# Designing a minibinder for a HigA family antidote protein

The target is a HigA family addiction module antidote protein from Aurantimonadaceae.

Target sequence: MPSFARPIHPGEYLREEYLVPLGLSAGSLARRLSLPRTRIERIVKKEVGISSDTALRLGRYFGTRQQFWTNFQHAYELETGARTLAGELEAITPRSEEQGAA

Starting binder sequence: MSLAERIAEVLARAAERNGARYAFPDVPGLFVLAEVDESDPSERIRVIFQVDPSEVSDEEIVEEARRRLGV

Structure prediction before any mutation:
């Protein structure tokens, strides 16, 4: 993905599309999920990702599909990883392009 | 061309034309296009549009992105 478009962290999506419109604080959400306030705070600050435990609780509370938040986290990790590892990945020769196979 | 490659082309033109920075994910069950508010220290996003990609075609998503971004 080109550098002019950045990936969206699932925590910022949670904040902007759920917490803000619903008037929910991180602490309020954490109580409803039976989680520590700091876990939700760090997620919405983009400091940590969404674990599978948190993802399941979010899906139950907001009524999203069970895999929604884990899929979002996975996509974020792949997109950021692809940018971070681009040089290392290019150094790996795909099996189909290995010389000497012929 | 993949949806991601087609959107990247739209975003490249839009970023150059509008002087803006964009964000998106393409997640199973959700496509989101957002603008990054760089004046905010936390770099908040403002969602421009979102759709369930199982409910619309790739062409519809690309055309909506073009329309919303003026390209």
């Amino acid at each position: 993905m080109p550098s002019f478009a950045r990936p969206i962290h699932p925590g910022e999506y949670l904040r902007e599309e759920y917490l803000v419109p619903l008037g929910l604080s991180a602490g309020s959400l954490a109580r409803r999920l039976s989680l520590p306030r700091t876990r939700i705070e760090r997620i919405v600050k983009k400091e940590v990702g969404i674990s599978s435990d948190t993802a399941l609780r979010l899906g139950r509370y907001f009524g999203t599909r069970q895999q929604f938040w884990t899929n979002f986290q996975h996509a974020y990790e792949l997109e950021t990883g692809a940018r971070t590892l681009a040089g290392e990945l290019e150094a790996i020769t795909p099996r189909s392009e290995e010389q000497g196979a012929a | 061309m993949s949806l991601a490659e087609r959107i990247a082309e739209v975003l490249a033109r839009a970023a150059e034309r509008n002087g803006a920075r964009y964000a998106f994910p393409d997640v199973p069950g959700l496509f989101v296009l957002a603008e990054v508010d760089e004046s905010d220290p936390s770099e908040r996003i403002r969602v421009i549009f979102q759709v369930d990609p199982s409910e619309v075609s790739d062409e519809e998503i690309v055309e909506e992105a073009r329309r919303r971004l003026g390209v």

All structures and binding outcomes here are computed predictions rather than measurements.

## Round 1

What happens when the binder's third strand takes the edit Val47 to His?

The edit is computed to be strongly unfavorable, and the starting design remains the parent sequence. Val47 rests against target Glu17, whereas the histidine variant cannot be placed reliably on the target. A larger, polar ring may fit poorly where a compact side chain sat.

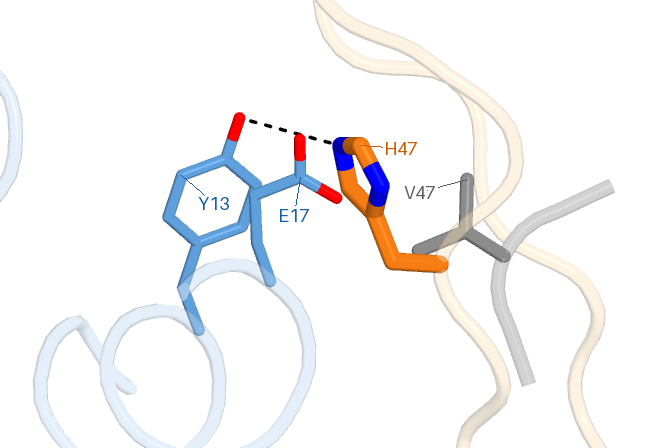
Val47 to His near target Tyr13 and Glu17, with the old side chain gray, the new one orange and target residues blue. Throughout, dashed lines are the polar contacts of just the one model drawn; only those that persist from model to model count as bonds in the text.

## Round 2

How does the binder fare with Ala8 to Glu in its first helix and Val27 to Ile in its first strand?

The pair is expected to help, and both edits enter the parent sequence. Ala8 lay against target Pro2, while Glu8 only grazes Pro2 and Phe4. Binder position 27 keeps target Phe72 and trades Asn71 for Ala75. Elsewhere, binder Pro28 eases away from target Asn71, and binder Arg44 loses its packing against target Glu16. Isoleucine may suit the nonpolar patch better, but neither edit is tested alone.

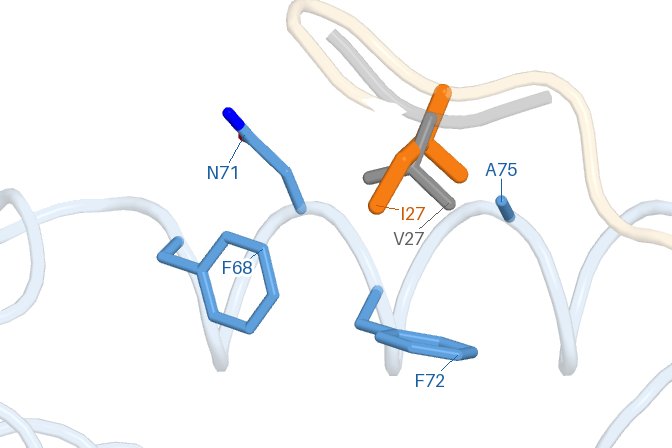
Val27 to Ile among target Phe68, Asn71, Phe72 and Ala75.

## Round 3

What is the effect of Ile45 to Leu, in the binder's third strand?

It is expected to hurt greatly, so isoleucine stays. Ile45 nestles against target Ile8, Glu12 and Glu16, but with leucine no dependable complex is predicted. Since both side chains are nonpolar and equal in size, the site probably depends on isoleucine's shape, or on the preference for strands that comes with branching next to the backbone.

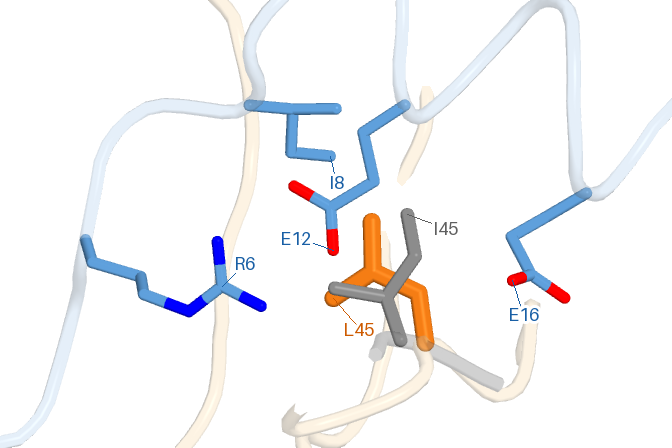
Ile45 to Leu with target Arg6, Ile8, Glu12 and Glu16.

## Round 4

What follows from Arg21 to Leu in a binder loop, together with Gln50 to Met in the third strand?

The combination is computed to be highly unfavorable and is dropped. Binder Arg21 hydrogen-bonds to the backbone of target Ser3 and touches Phe4, though it lies near the similarly charged Arg6. Binder Gln50 hydrogen-bonds to target Tyr13 and Glu17. The variant's placement is uncertain, plausibly because nonpolar replacements cannot maintain these bonds.

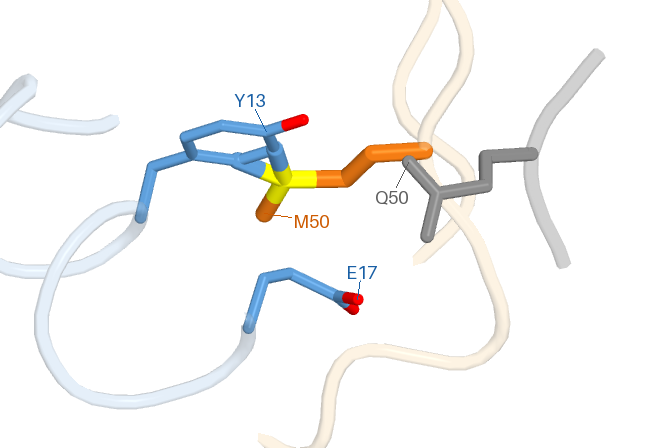
Gln50 to Met beside target Tyr13 and Glu17.

## Round 5

Do Tyr22 to Val and Val47 to Asn, in the binder's first and third strands, help or hurt?

They are expected to hurt badly, leaving the parent sequence unchanged. Binder Tyr22 pairs its backbone with those of target Phe4 and Arg6, and binder Val47 meets target Glu17. No clear bound arrangement emerges after the edits. A polar residue at position 47 may be the trouble, as in round 1, though losing the tyrosine could also matter.

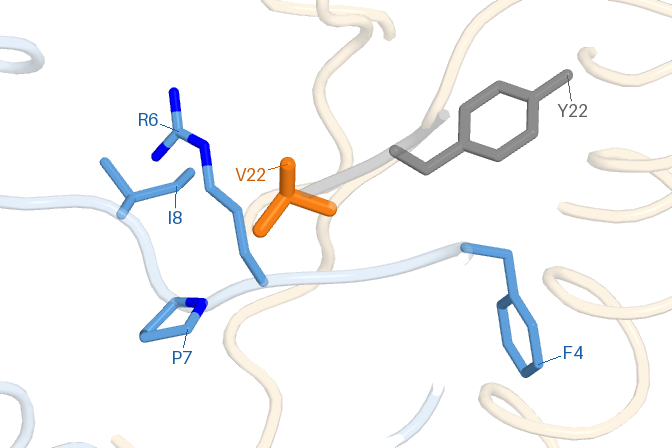
Tyr22 to Val, overlaid on the parent's pose, with target Phe4, Arg6, Pro7 and Ile8.

## Round 6

How does the binder respond to Leu30 to Gly in its second strand and Glu43 to Val in a loop?

The result is computed to be very unfavorable, and neither edit is kept. Leu30 sits against an aromatic cluster of target Tyr13, Phe68 and Phe72. Glu43 holds target Arg6 through a salt bridge and backbone hydrogen bonding. The variant has no trustworthy docked structure. Glycine would leave the cluster uncovered and valine cannot form a salt bridge, so either edit could be responsible.

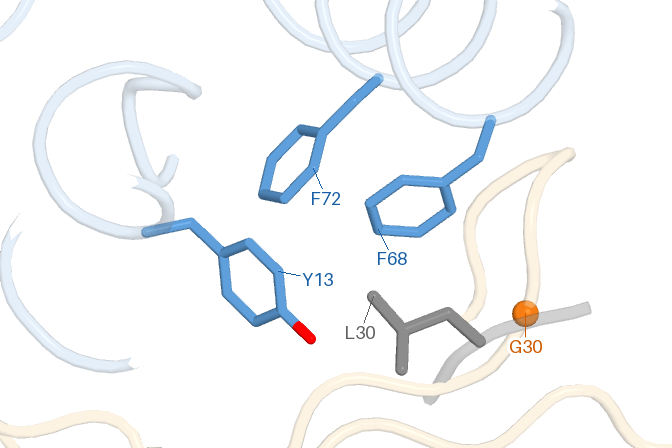
Leu30 to Gly facing target Tyr13, Phe68 and Phe72.

## Round 7

What comes of the neighboring binder edits Arg44 to Gln and Ile45 to Glu?

Together they are expected to hurt severely and are discarded. In the parent sequence, loop residue Arg44 forms a salt bridge with target Glu16 while lying near the positive Arg15, and Ile45 contacts target Ile8, Glu12 and Glu16. The edited binder cannot be positioned with confidence. Removing a positive charge and adding a negative one beside these glutamates probably creates repulsion.

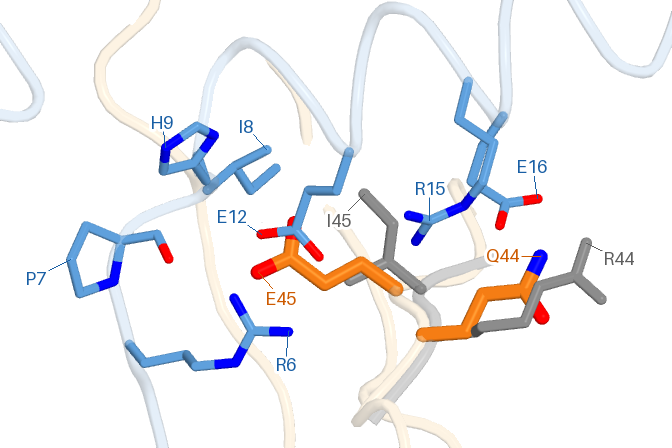
Arg44 to Gln and Ile45 to Glu, overlaid on the parent's pose, near target Ile8, Glu12, Arg15 and Glu16.

## Round 8

Where do Tyr22 to Leu in the first strand and Pro28 to Val in the following loop leave the binder?

This pair is computed to be strongly unfavorable, so the parent sequence stands. Tyr22 bonds through its backbone to target Phe4 and Arg6, and Pro28 only brushes target Asn71. The variant yields no reliable complex, which those contacts do not readily explain. The original side chains may support the binder's own shape.

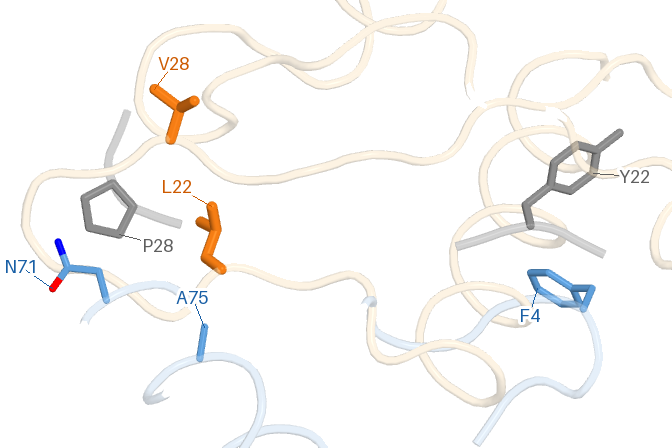
Tyr22 to Leu and Pro28 to Val, overlaid on the parent's pose, with target Phe4, Asn71 and Ala75.

## Round 9

What is predicted for Ala12 to Arg in the binder's first helix, combined with Ser42 to Glu in a loop?

The edits are computed to be favorable, and both join the parent sequence. Arg12 lies against target Phe4, as alanine did. Glu42 retains serine's backbone hydrogen bond to target Lys46 and adds a salt bridge with target Arg15. That charge pairing is a plausible source of the gain, although its effect cannot be separated from that of Arg12.

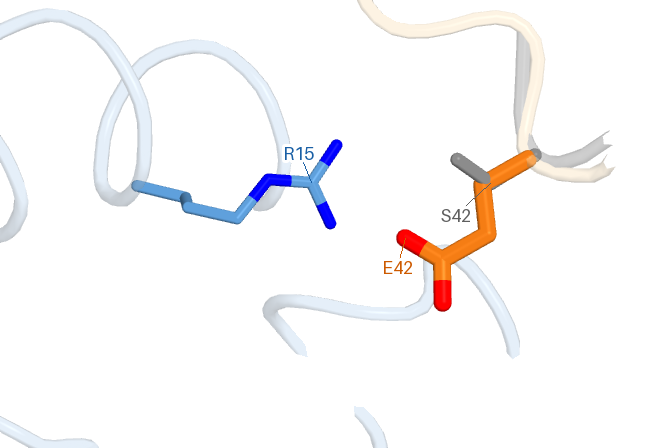
Ser42 to Glu beside target Arg15.

## Round 10

How does Val32 to Ile, in the binder's second strand, turn out?

This edit is expected to hurt, and valine is retained. Both side chains touch target Ile8 and Tyr13, so the contacts alone do not explain the difference. There may be too little room for the extra carbon.

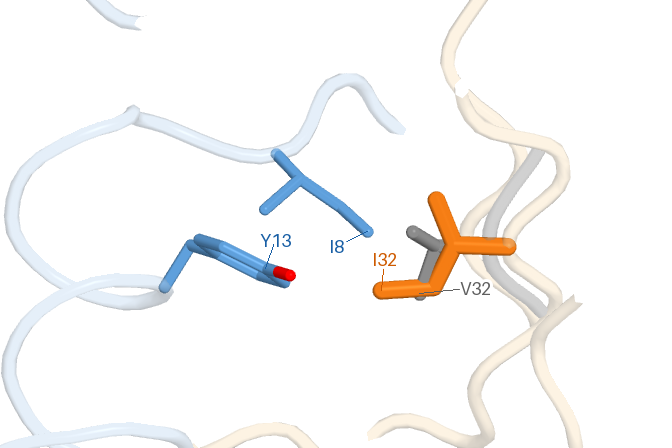
Val32 to Ile next to target Ile8 and Tyr13.

## Round 11

What do Ala23 to Phe and Ile45 to Tyr do in the binder's first and third strands?

They are computed to be unfavorable by a wide margin and are set aside. Ala23 fits against target Arg6 and Ile8, and Ile45 against target Ile8 and Glu12. With the aromatic replacements, the prediction settles on no convincing arrangement. Either ring might crowd the space around target Ile8.

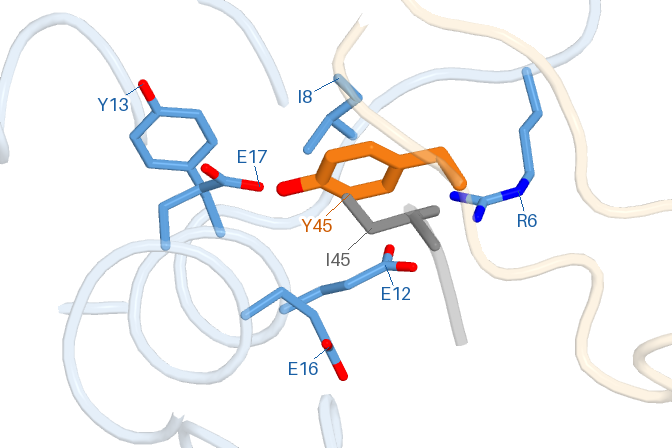
Ile45 to Tyr among target Arg6, Ile8, Glu12, Tyr13, Glu16 and Glu17.

## Round 12

What if the binder takes Arg21 to Tyr in a loop and Ile27 to Thr in its first strand?

The change is expected to hurt a great deal, and the parent sequence is kept. Arg21 hydrogen-bonds to the backbone of target Ser3 and lies along Phe4 and Arg6, while Ile27 covers target Phe72. Where the variant would sit is unclear. Tyrosine removes the like-charge pairing with target Arg6 but may sacrifice the hydrogen bond, and threonine brings a hydroxyl to a nonpolar contact.

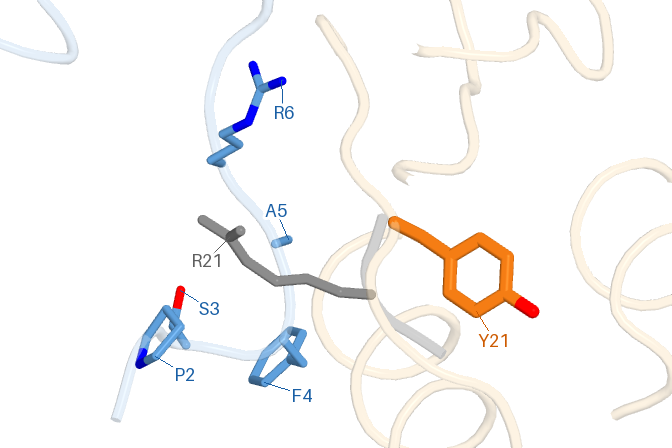
Arg21 to Tyr, overlaid on the parent's pose, along target Pro2 through Arg6.

## Round 13

How do Glu43 to Gln in a loop and Ile45 to Asn in the third strand affect the binder?

The outcome is computed to be highly unfavorable, so neither carries forward. Glu43 has a backbone hydrogen bond to target Arg6, and Ile45 presses against target Ile8 and Glu12. No secure placement is found for the variant. Given round 3, losing isoleucine's nonpolar shape is a likely cause, though the lost charge may contribute.

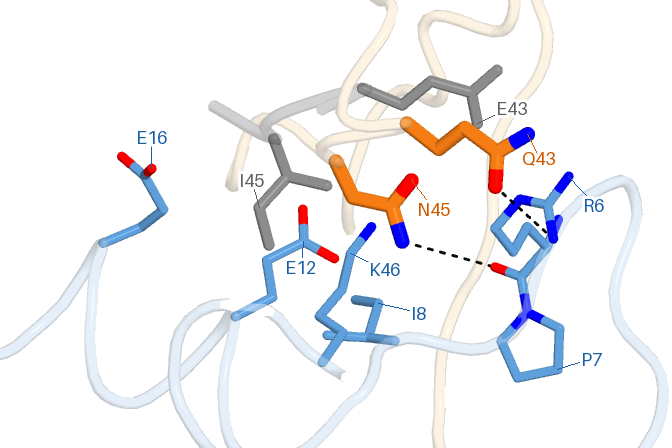
Glu43 to Gln and Ile45 to Asn near target Arg6, Ile8, Glu12, Glu16 and Lys46.

## Round 14

What results from Pro25 to Gln, in the binder's first strand?

This edit is expected to help greatly and becomes part of the parent sequence. Gln25 preserves proline's contacts with target Ile8 and Phe72, while adding hydrogen bonds to target Glu79 and the backbone of Ile8. Nearby, binder Phe24 gains backbone pairing with target Ile8, and binder Ile27 reaches target Phe68. Proline constrains the backbone and cannot donate a hydrogen bond, so replacing it probably lets the strand pair further along the target while glutamine supplies polar contacts of its own.

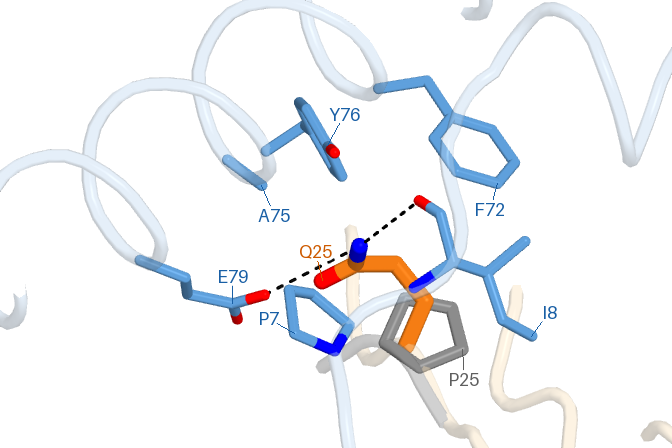
Pro25 to Gln with target Pro7, Ile8, Phe72, Ala75, Tyr76 and Glu79.

## Round 15

How does a binder with Leu11 to Tyr in the first helix and Tyr22 to His in the first strand compare with the parent sequence?

The pair is computed to be very unfavorable and is not adopted. Leu11 contacts target Phe4, whereas Tyr11 meets Ala5 instead. His22 keeps the backbone pairing with target Arg6 but loses that with Phe4, and binder Arg21 lets go of target Ser3. New contacts from binder Phe24 to target Ala5 and binder Ile27 to target Asn71 do not compensate. Together, the edits appear to loosen the modelled hold on the target's N-terminal segment.

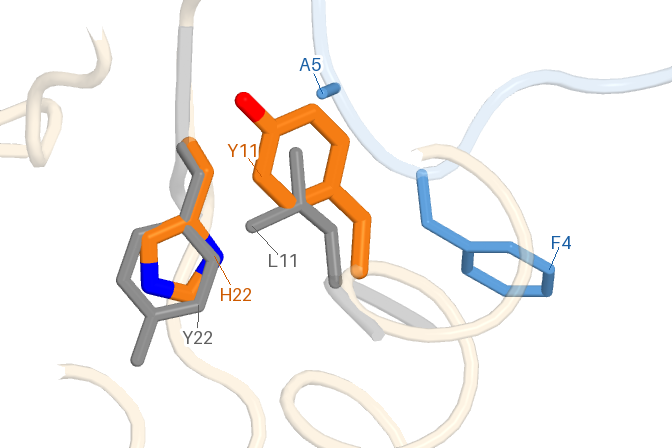
Leu11 to Tyr and Tyr22 to His beside target Phe4 and Ala5.

## Round 16

What does Ala15 to Phe do in the binder's first helix?

It is computed to be roughly neutral, and the parent sequence keeps alanine. Either residue touches target Phe4. In the variant, binder Glu8 gains contact with target Pro2, and the charge of binder Arg21 is no longer close to target Arg6. The position seems to accommodate a large ring without a net benefit.

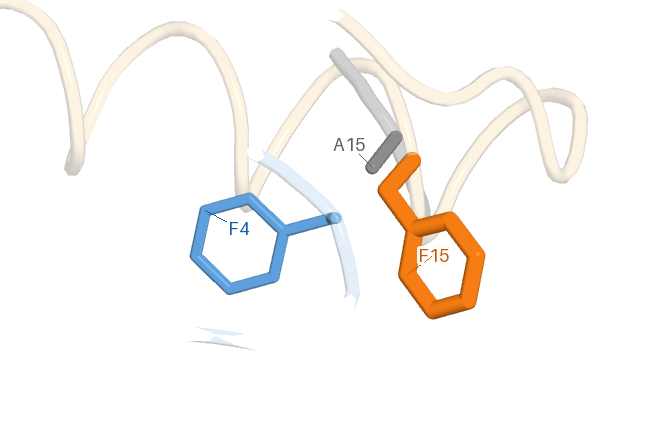
Ala15 to Phe next to target Phe4.

## Round 17

What is the outcome of Val32 to Gln in the binder's second strand, with Glu42 to Lys in a loop?

These edits are expected to hurt substantially and are left out. Gln32 still meets target Ile8 and Tyr13, but brings a polar amide to a largely nonpolar spot. Lys42 loses the salt bridge with target Arg15 and the backbone bond to Lys46, which it now only skims. Binder Gln25, Pro28 and Val47 also lose their respective interactions with target Glu79, Asn71 and Glu17. Charge repulsion and a poor fit at position 32 may both contribute.

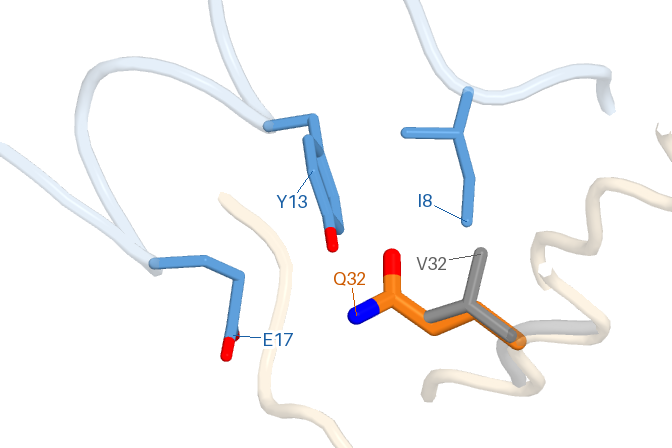
Val32 to Gln with target Ile8, Tyr13 and Glu17.

## The final design

The best design is the one from round 14, predicted to be far more favorable than the start and to have a confidently modelled interface. It carries Ala8 to Glu, Ala12 to Arg, Pro25 to Gln, Val27 to Ile and Ser42 to Glu.

Final binder sequence: MSLAERIEEVLRRAAERNGARYAFQDIPGLFVLAEVDESDPEERIRVIFQVDPSEVSDEEIVEEARRRLGV

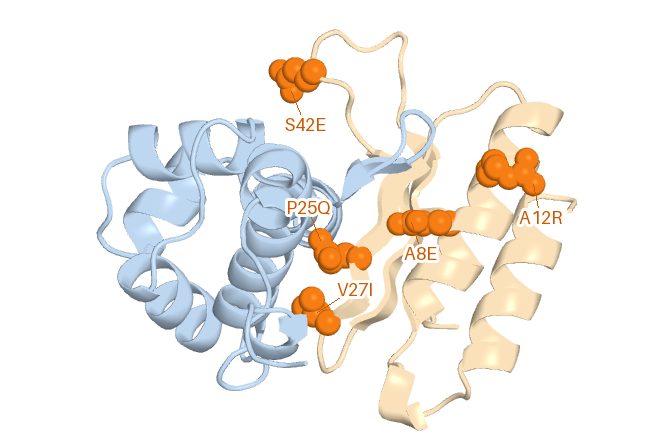
The whole final complex, with the target pale blue, the binder pale orange and side chains that differ from the start as orange spheres.

## What this target wants from a binder

The predictions favor a binder strand whose backbone, at positions 22 and 24, pairs with target Phe4, Arg6 and Ile8. Glutamine at binder position 25 extends this network to target Glu79 and is the only gain traced to a single edit.

They also favor closely fitted nonpolar side chains. Binder Ala23, Val32 and Ile45 surround target Ile8, binder Ile27 and Leu30 cover target Phe68 and Phe72, and binder Val47 rests against target Glu17. Binder Leu11, Arg12 and Ala15 flank target Phe4, with extra bulk tolerated at position 15.

Among polar contacts, the favored designs match binder Glu42 with target Arg15, binder Arg44 with target Glu16, binder Gln50 with target Tyr13 and Glu17, and binder Arg21 with the backbone of target Ser3.

The clearest residues to avoid in the binder are proline at 25, isoleucine at 32, leucine at 45 and histidine at 47. With less certainty, because the edits come in pairs, the predictions also disfavor replacing Arg21, Tyr22 or Gln50, removing the Leu30 side chain, making position 42 positive, and putting a polar, charged or aromatic residue at 45.